# Fitting a helical minibinder to the epoxide hydrolase EphG

The surface that this binder covers on EphG, an epoxide hydrolase from Mycobacteriales, is largely hydrophobic. Helices, strands and loops contribute leucines, methionines, valines and phenylalanines, with a group of arginines along one edge.

Target sequence: MTELTQTSTDNIRTVEGFLSALQDADYEAANAALDDHLVYQNVGLPTIRGRSRAMRLFRQMDGRMGFEVKIHRAAADGAAVLTERTDALILGPLRIQFWVCGVFEVHDGRITLWRDYFDFYDMTKALLRGVAGAVIPALKARM

Starting binder, 63 residues: ESALDRVRSAIDRAIEVLLEMMNDGDGDDDNSFAAFMLVQLARTRSTVDRLVALDERRRRRRR

Predicted structure:
């Protein structure tokens, strides 16, 4: 493997490790993966700038809202890592599961950008399914 | 209890959790995603309330 291929593989592993840390509620590992000047974006919503601000949001989830992620595919283009995922938010009795494409940038082994693209109509459908699945377990989404 | 009552309870519990998350912040936070989720849950709750009200009117008319 070339050195460029090895760096791209390392960047994908950094992103995978970060998402896994969030899923496992390992906020120390999640924080360690992020650059001080992180840009965190959910497209269509205001940008969050700074690792500390982003981590404050993620830590608010602890003991309250669960996060699960399944990465279907990932590819690197230099510092950029592109992911196709299914994410789930576990919010009380609701499981809200939806499609996400995300772009990360990784520099010196730390994430400098996390931008998620998800469709707001699809998110609304996922929320309605989460409500239905809370009452009718057979309707609950699965990874 | 009725299926609609169970739906309302599930929505209300999810709203409670979101509000607890937002309240635990130290006052300088960007809760736009949580706010988006809250709006969607509130709209869903309102729709369920209308369905319950319509069902109650149908039952009263049969008496």
């Amino acid at each position: 493997m070339t050195e460029l291929t090895q760096t791209s593989t390392d960047n994908i592993r950094t992103v995978e490790g970060f998402l896994s840390a969030l899923q496992d509620a390992d906020y120390e590992a999640a924080n360690a993966a992020l650059d001080d000047h992180l840009v965190y974006q959910n497209v269509g919503l205001p940008t969050i700038r700074g690792r500390s601000r982003a981590m404050r949001l993620f830590r608010q989830m602890d003991g309250r809202m669960g996060f699960e992620v399944k990465i279907h595919r990932a590819a690197a283009d230099g510092a950029a890592v592109l992911t196709e995922r299914t994410d789930a938010l576990i919010l009380g009795p609701l499981r809200i599961q939806f499609w996400v494409c995300g772009v990360f940038e990784v520099h010196d082994g730390r994430i400098t950008l996390w931008r998620d693209y998800f469709d707001f109509y699809d998110m609304t459908k996922a929320l309605l399914r989460g409500v239905a699945g809370a009452v009718i377990p057979a309707l609950k989404a699965r990874m | 209890e009725s299926a609609l009552d169970r739906v309302r309870s599930a929505i209300d519990r999810a709203i409670e959790v979101l509000l607890e998350m937002m309240n635990d912040g130290d006052g300088d936070d960007d809760n736009s995603f949580a706010a988006f989720m809250l709006v969607q849950l509130a709209r869903t709750r309102s729709t369920v309330d209308r369905l319950v009200a319509l069902d109650e009117r149908r039952r009263r008319r049969r008496r």

The binder's first helix runs past the target's V135, P93 and L91 toward M61 and R64. An acidic loop leads into the second helix, which meets the target's L45, F118, F120, M123 and L127. All structures and outcomes here are computed predictions, and none has been tested by experiment.

Each design is compared with the parent sequence, meaning the best binder found up to that point. Replacements always refer to the binder.

## 1. M21H/L41V

Introduced into the starting binder, M21H/L41V is a large setback for predicted binding. In the first helix, M21 lies against the target's M61, R64 and M65. Histidine keeps both methionines but exchanges R64 for Q60, while the shorter valine at 41, in the second helix, still reaches the target's L127. A rigid, polar ring may suit this site less well than a flexible methionine, though either replacement could be responsible. Neither is kept.

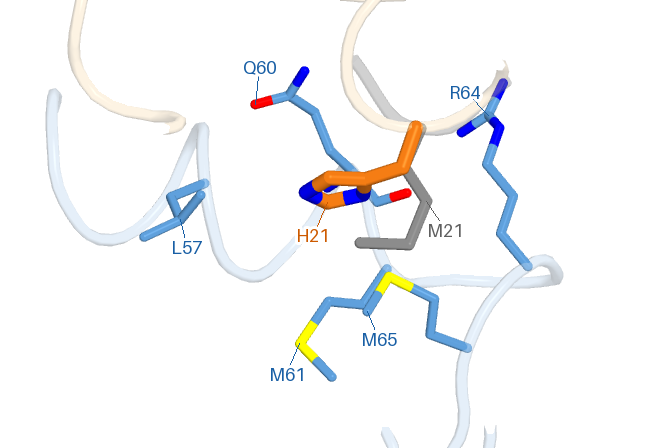
M21H beside the target's L57, Q60, M61, R64 and M65, with the old side chain gray, the new one orange and target residues blue. Only one of the repeated predictions is pictured each time, with dashes for its possible hydrogen bonds; the text goes by what most predictions agree on, which may be fewer bonds.

## 2. V7M/V17I

For the V7M/V17I variant, the predicted verdict is an improved binder. Both positions lie in the first helix. Valine at 7 meets only the target's V135, whereas methionine extends to V131 as well. Isoleucine at 17 keeps valine's partners, the target's R64 and L91, and the binder's M37 gains the target's I96. Slightly larger nonpolar side chains plausibly fill the interface better, but their contributions cannot be separated. This design becomes the parent sequence.

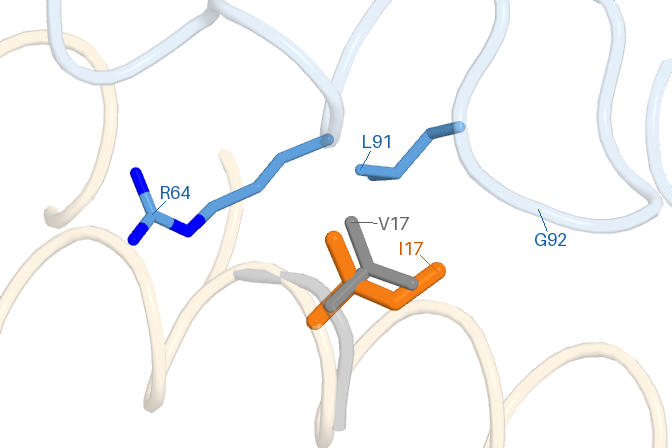
V17I with the target's R64, L91 and G92.

## 3. F36V/L41K

F36V/L41K is predicted to weaken binding severely. In the parent sequence, F36 sits among the target's L45, F118, F120 and M123, and L41 rests against L127. The variant cannot be placed reliably on the target, so its contacts are unknown. Removing an aromatic ring and adding a charge both seem ill suited to this oily patch, and the pair is dropped.

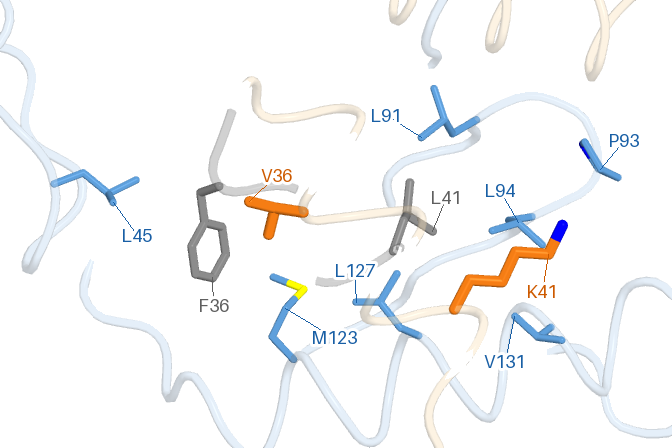
L41K and F36V, with the variant laid onto the earlier pose near the target's L45, L94, M123, L127 and V131.

## 4. I17F/L41I

The binder is altered by I17F/L41I, and its modelled grip is greatly loosened. I17 had fitted against the target's R64 and L91, and L41 against L127, but no trustworthy arrangement emerges for the variant. Phenylalanine may be too bulky at 17, and branching close to the backbone at 41 could also matter. The parent sequence stands.

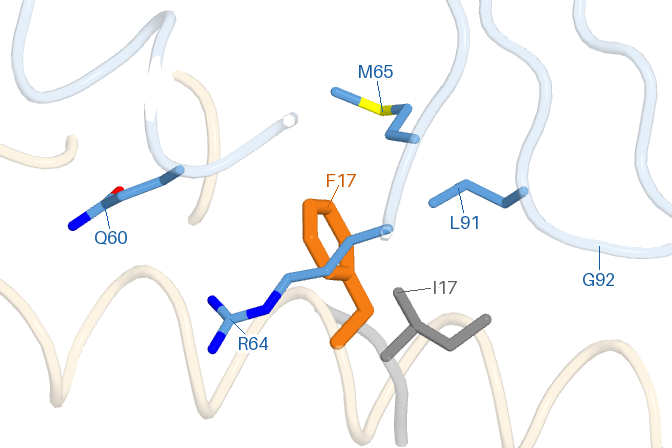
I17F with the target's Q60, R64, M65, L91 and G92.

## 5. L18I/D29E

Computed against the parent sequence, L18I/D29E leaves binding essentially level. Isoleucine at 18 preserves the contact with the target's L91. In the loop, D29 forms salt bridges with the target's R53 and R56; glutamate retains only R53, but the binder's neighboring D30 now pairs with both. This exchange may offset the losses, which include nearby contacts with the target's L57, Q60 and R64. Neither replacement is adopted.

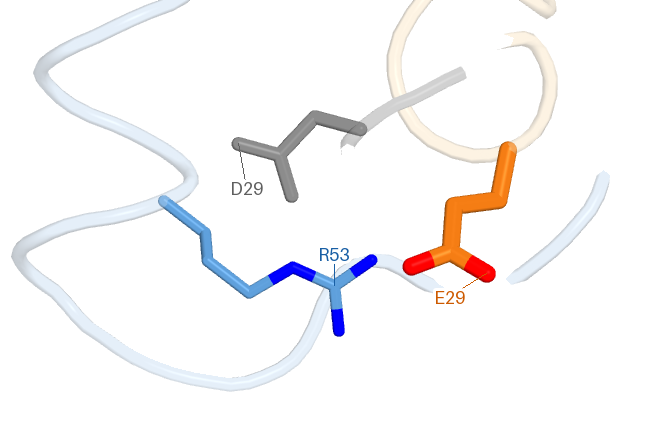
D29E near the target's R53, with the old binder laid onto the new pose.

## 6. L18F

On its own, L18F is a major setback for predicted binding. Leucine touches the target's L91, whereas phenylalanine meets M65, and the binder shifts. Its R6 and M7 leave the target's V135, M7 moves to P93 and L94, and R13 trades P93 for L91. The ring apparently cannot fit where leucine does without displacing the first helix, so L18 stays.

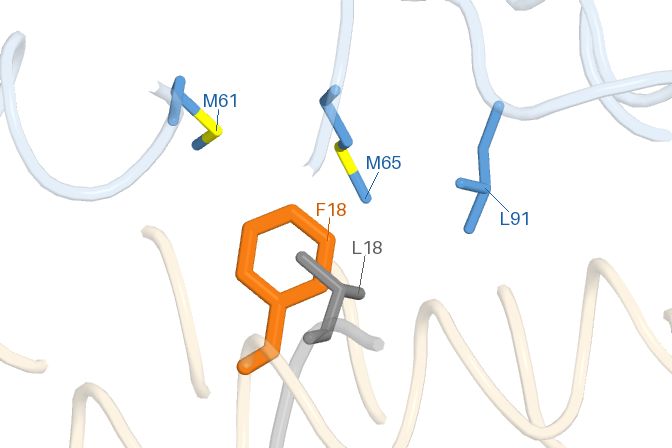
L18F with the target's M61, M65 and L91.

## 7. D29E

The predicted verdict on D29E alone is an equivalent binder. The salt bridges from this position to the target's R53 and R56 disappear, and glutamate finds no lasting partner. The binder's D30 takes up R53 and touches I48, while N31 loses the target's L57 and Q60. The acidic loop seems to have interchangeable ways of meeting the arginines. The parent sequence is unchanged.

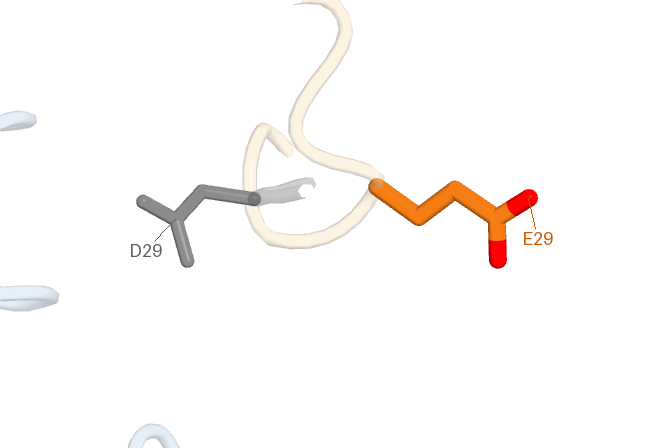
D29E, with the old binder laid onto the new pose and no target residue close enough to be drawn.

## 8. A3I/D29E

A3I/D29E has no appreciable effect on predicted binding. Near the start of the first helix, isoleucine only grazes the target's V135, as alanine did, so its extra bulk probably goes unused. E29 and D30 both pair with the target's R53, and N31 again loses L57 and Q60. New contacts from the binder's Q40 and T44 to the target's T124 and L128 bring no net gain, and the design is set aside.

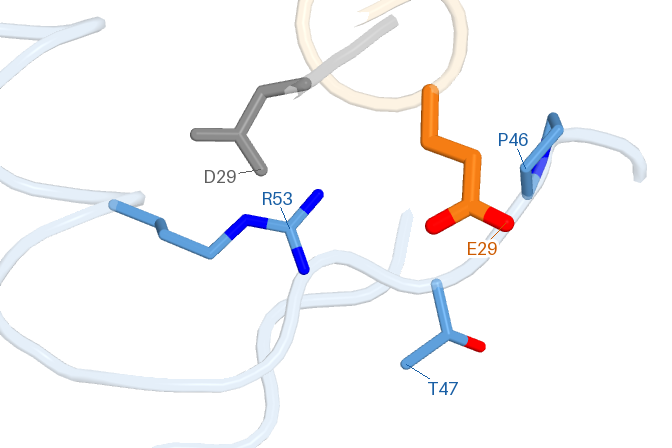
D29E near the target's P46, T47 and R53, with the old binder laid onto the new pose.

## 9. D24E

With D24E, the binder's expected grip stays much as it was. At the end of the first helix, either acid lies against the target's R64 and forms a salt bridge with it. The long, flexible arginine can presumably accommodate the added methylene. Aspartate is retained.

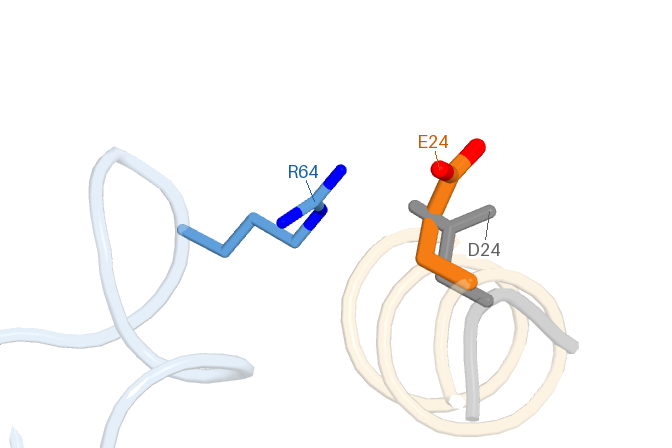
D24E with the target's R64.

## 10. D24N/N31H

Compared with the parent sequence, D24N/N31H is flat for computed binding. Asparagine at 24 still touches the target's R64 but, being neutral, loses the salt bridge. In the loop, histidine at 31 gives up the hydrogen bond to the target's Q60 and only brushes L57. These polar links may be worth little because water competes for them. The pair is not carried forward.

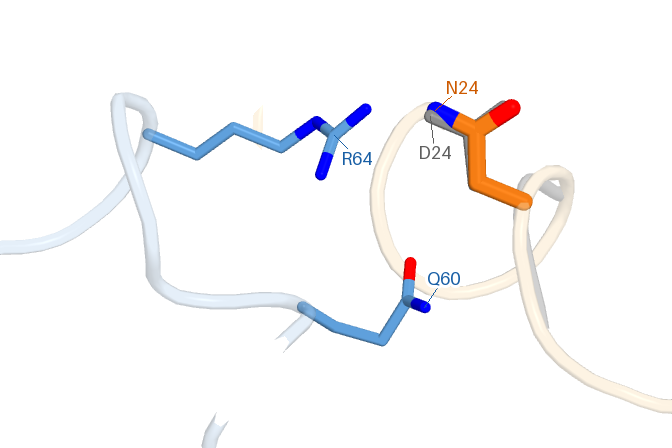
D24N with the target's Q60 and R64.

## 11. R6I/F33V

Introduced together, R6I/F33V is a neutral change for predicted binding. Isoleucine takes over arginine's contact with the target's V135. Early in the second helix, F33 meets the target's L45, L89 and F118, whereas valine touches only N42. The binder's S32 moves from P46 to L45, and F36 and M37 lose L45 and I96. The contacts do not explain why so much lost packing costs so little, although R6I could be compensating. The parent sequence stands.

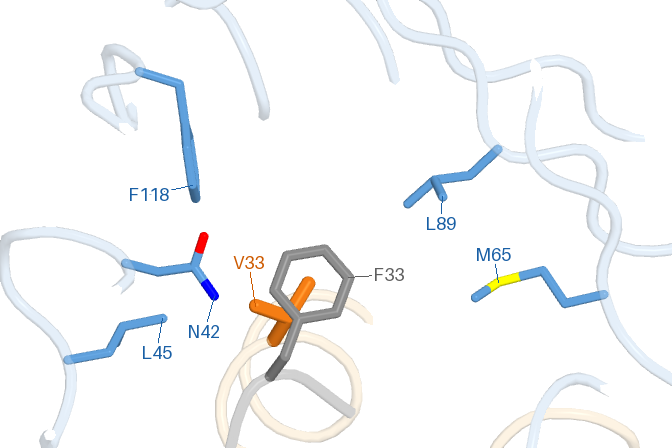
F33V with the target's N42, L45, M65, L89 and F118.

## 12. D26V

The D26V variant is predicted to be an equivalent binder. This loop aspartate has no persistent partner, and valine comes to lie against the target's R56. Meanwhile the binder's D29 loses R56, D30 gains R53, and M21 and N31 lose Q60 and L57. The loop appears to trade contacts without profit, and D26 stays.

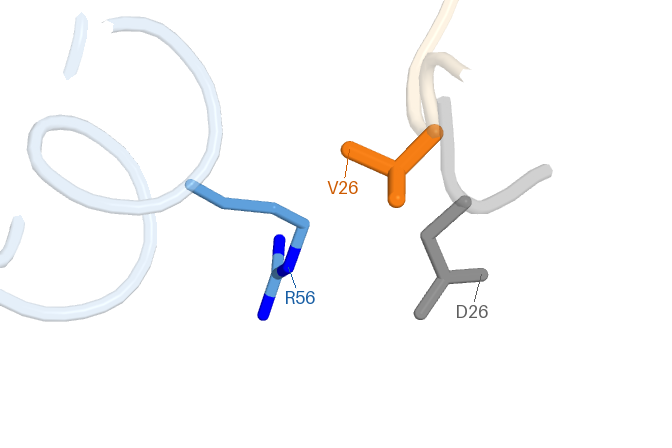
D26V with the target's R56.

## 13. T44I

T44I improves predicted binding. In the second helix, threonine only skims the target's L127, L128 and V131, while isoleucine settles against both leucines. Exchanging a hydroxyl for a larger hydrocarbon group probably completes a loose hydrophobic contact. The gain comes even though the binder's F36 and M37 lose the target's L45 and I96. T44I joins the parent sequence.

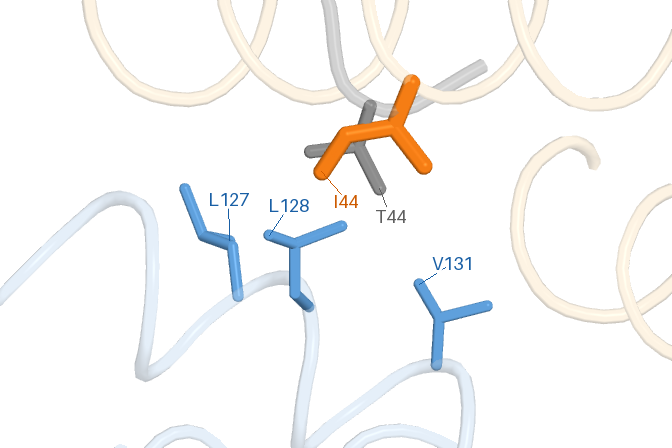
T44I with the target's L127, L128 and V131.

## 14. M21I/L41I

When the binder is altered by M21I/L41I, its predicted grip is loosened. Methionine at 21 spans the target's Q60, M61, R64 and M65, but the shorter isoleucine reaches only R64 and M65. Isoleucine at 41 scarcely meets the target's L127. Both branched side chains seem to lack the necessary reach, and although contacts elsewhere are both gained and lost, the result does not separate the two. Neither is kept.

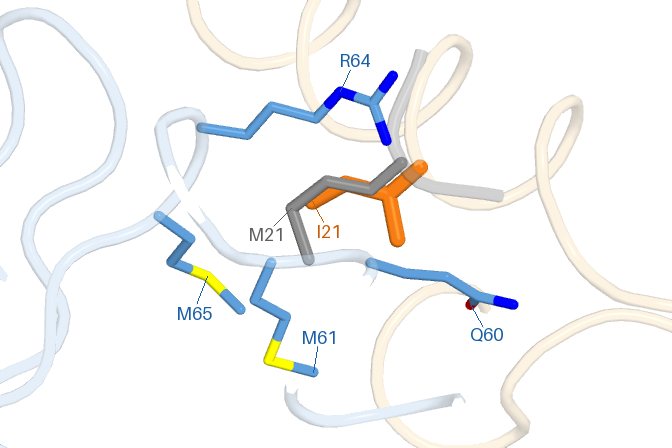
M21I with the target's Q60, M61, R64 and M65.

## 15. F36Y

Computed against the parent sequence, F36Y makes little difference to binding. Tyrosine preserves the ring's contacts with the target's F120 and M123, and adds hydrogen bonds to T124 and the backbone of F120. These bonds may merely repay the cost of stripping water from the hydroxyl. Phenylalanine is retained.

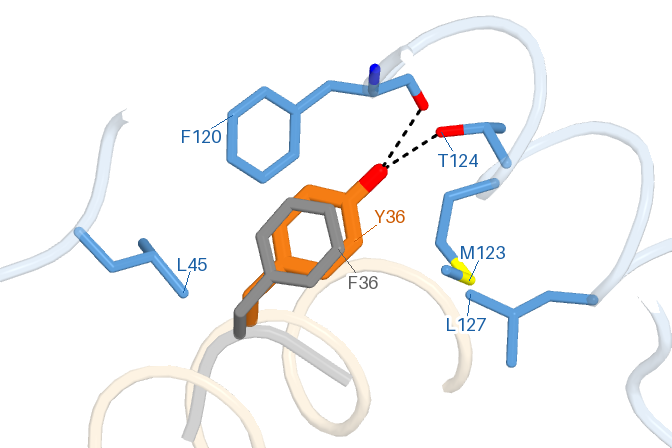
F36Y with the target's L45, F120, M123, T124 and L127.

## 16. A14R

In the first helix, A14R is a severe setback for predicted binding. Alanine nestles against the target's L91 and L94, and with arginine the binder has no dependable position on the target. A long, charged side chain probably finds neither room nor a partner in this close, nonpolar contact. A14 stays.

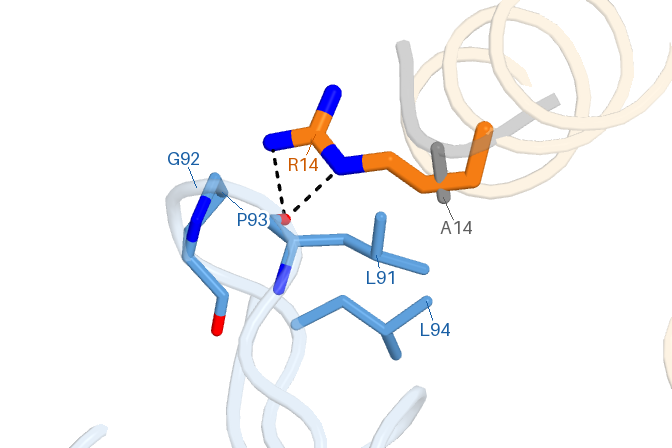
A14R with the target's L91, G92, P93 and L94.

## 17. N31F

For N31F, the predicted verdict is an equivalent binder. Asparagine touches the target's L57 and forms a hydrogen bond with Q60. Phenylalanine lies against both without that bond, and the binder's D30 gains the target's I48. Nonpolar contact seems to substitute evenly for the polar one, and the replacement is not adopted.

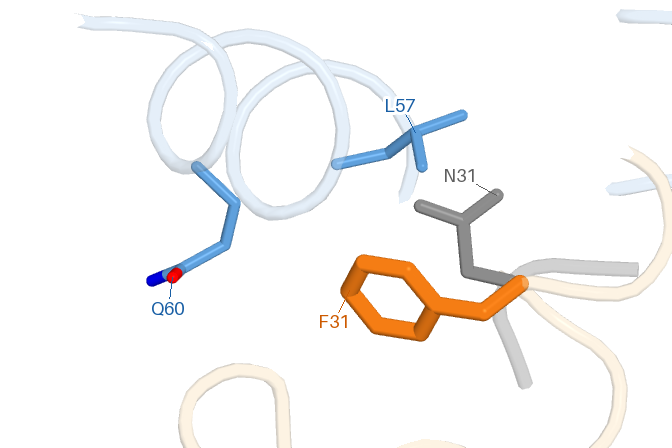
N31F with the target's L57 and Q60.

## What the predictions favor on EphG

The best design overall is design 13, which carries V7M/V17I/T44I. It is predicted to bind better than the starting binder, and its interface is modelled with confidence.

Final binder: ESALDRMRSAIDRAIEILLEMMNDGDGDDDNSFAAFMLVQLARIRSTVDRLVALDERRRRRRR

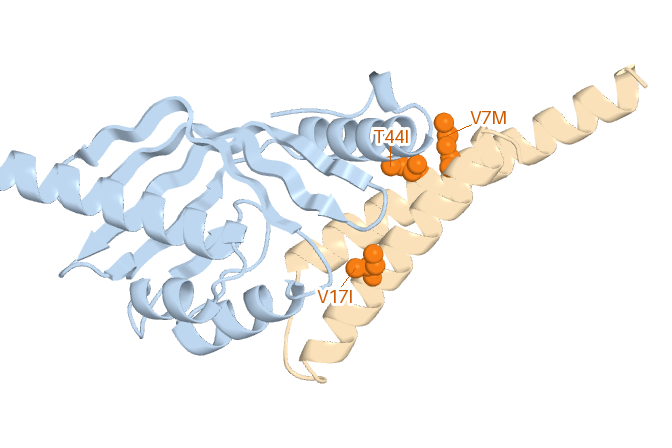
The whole final complex, with the target pale blue, the binder pale orange and the side chains at V7M, V17I and T44I as orange spheres.

The predictions favor closely fitted nonpolar side chains on both binder helices. In the first, the target's L91 and L94 suit a small alanine at 14, and L91 accepts leucine or isoleucine at 18. Methionine at 7, reaching the target's V131 and V135, and isoleucine at 17 are favored as a pair. In the second helix, isoleucine at 44 suits the target's L127 and L128, and either phenylalanine or tyrosine at 36 suits F120 and M123. Methionine at 21, against the target's M61 and M65, and leucine at 41, against L127, are worth preserving: every design that replaces them is predicted to bind less well, although neither is changed alone.

Positions 24, 26, 29 and 31, along the target's arginine-rich edge, tolerate the replacements tried without any predicted gain, and the added hydrogen bonds at 36 bring none either. The clearest things to avoid are arginine at 14 and phenylalanine at 18. Phenylalanine at 17, valine at 36 and lysine at 41 are also suspect, though the evidence against them comes only from paired replacements.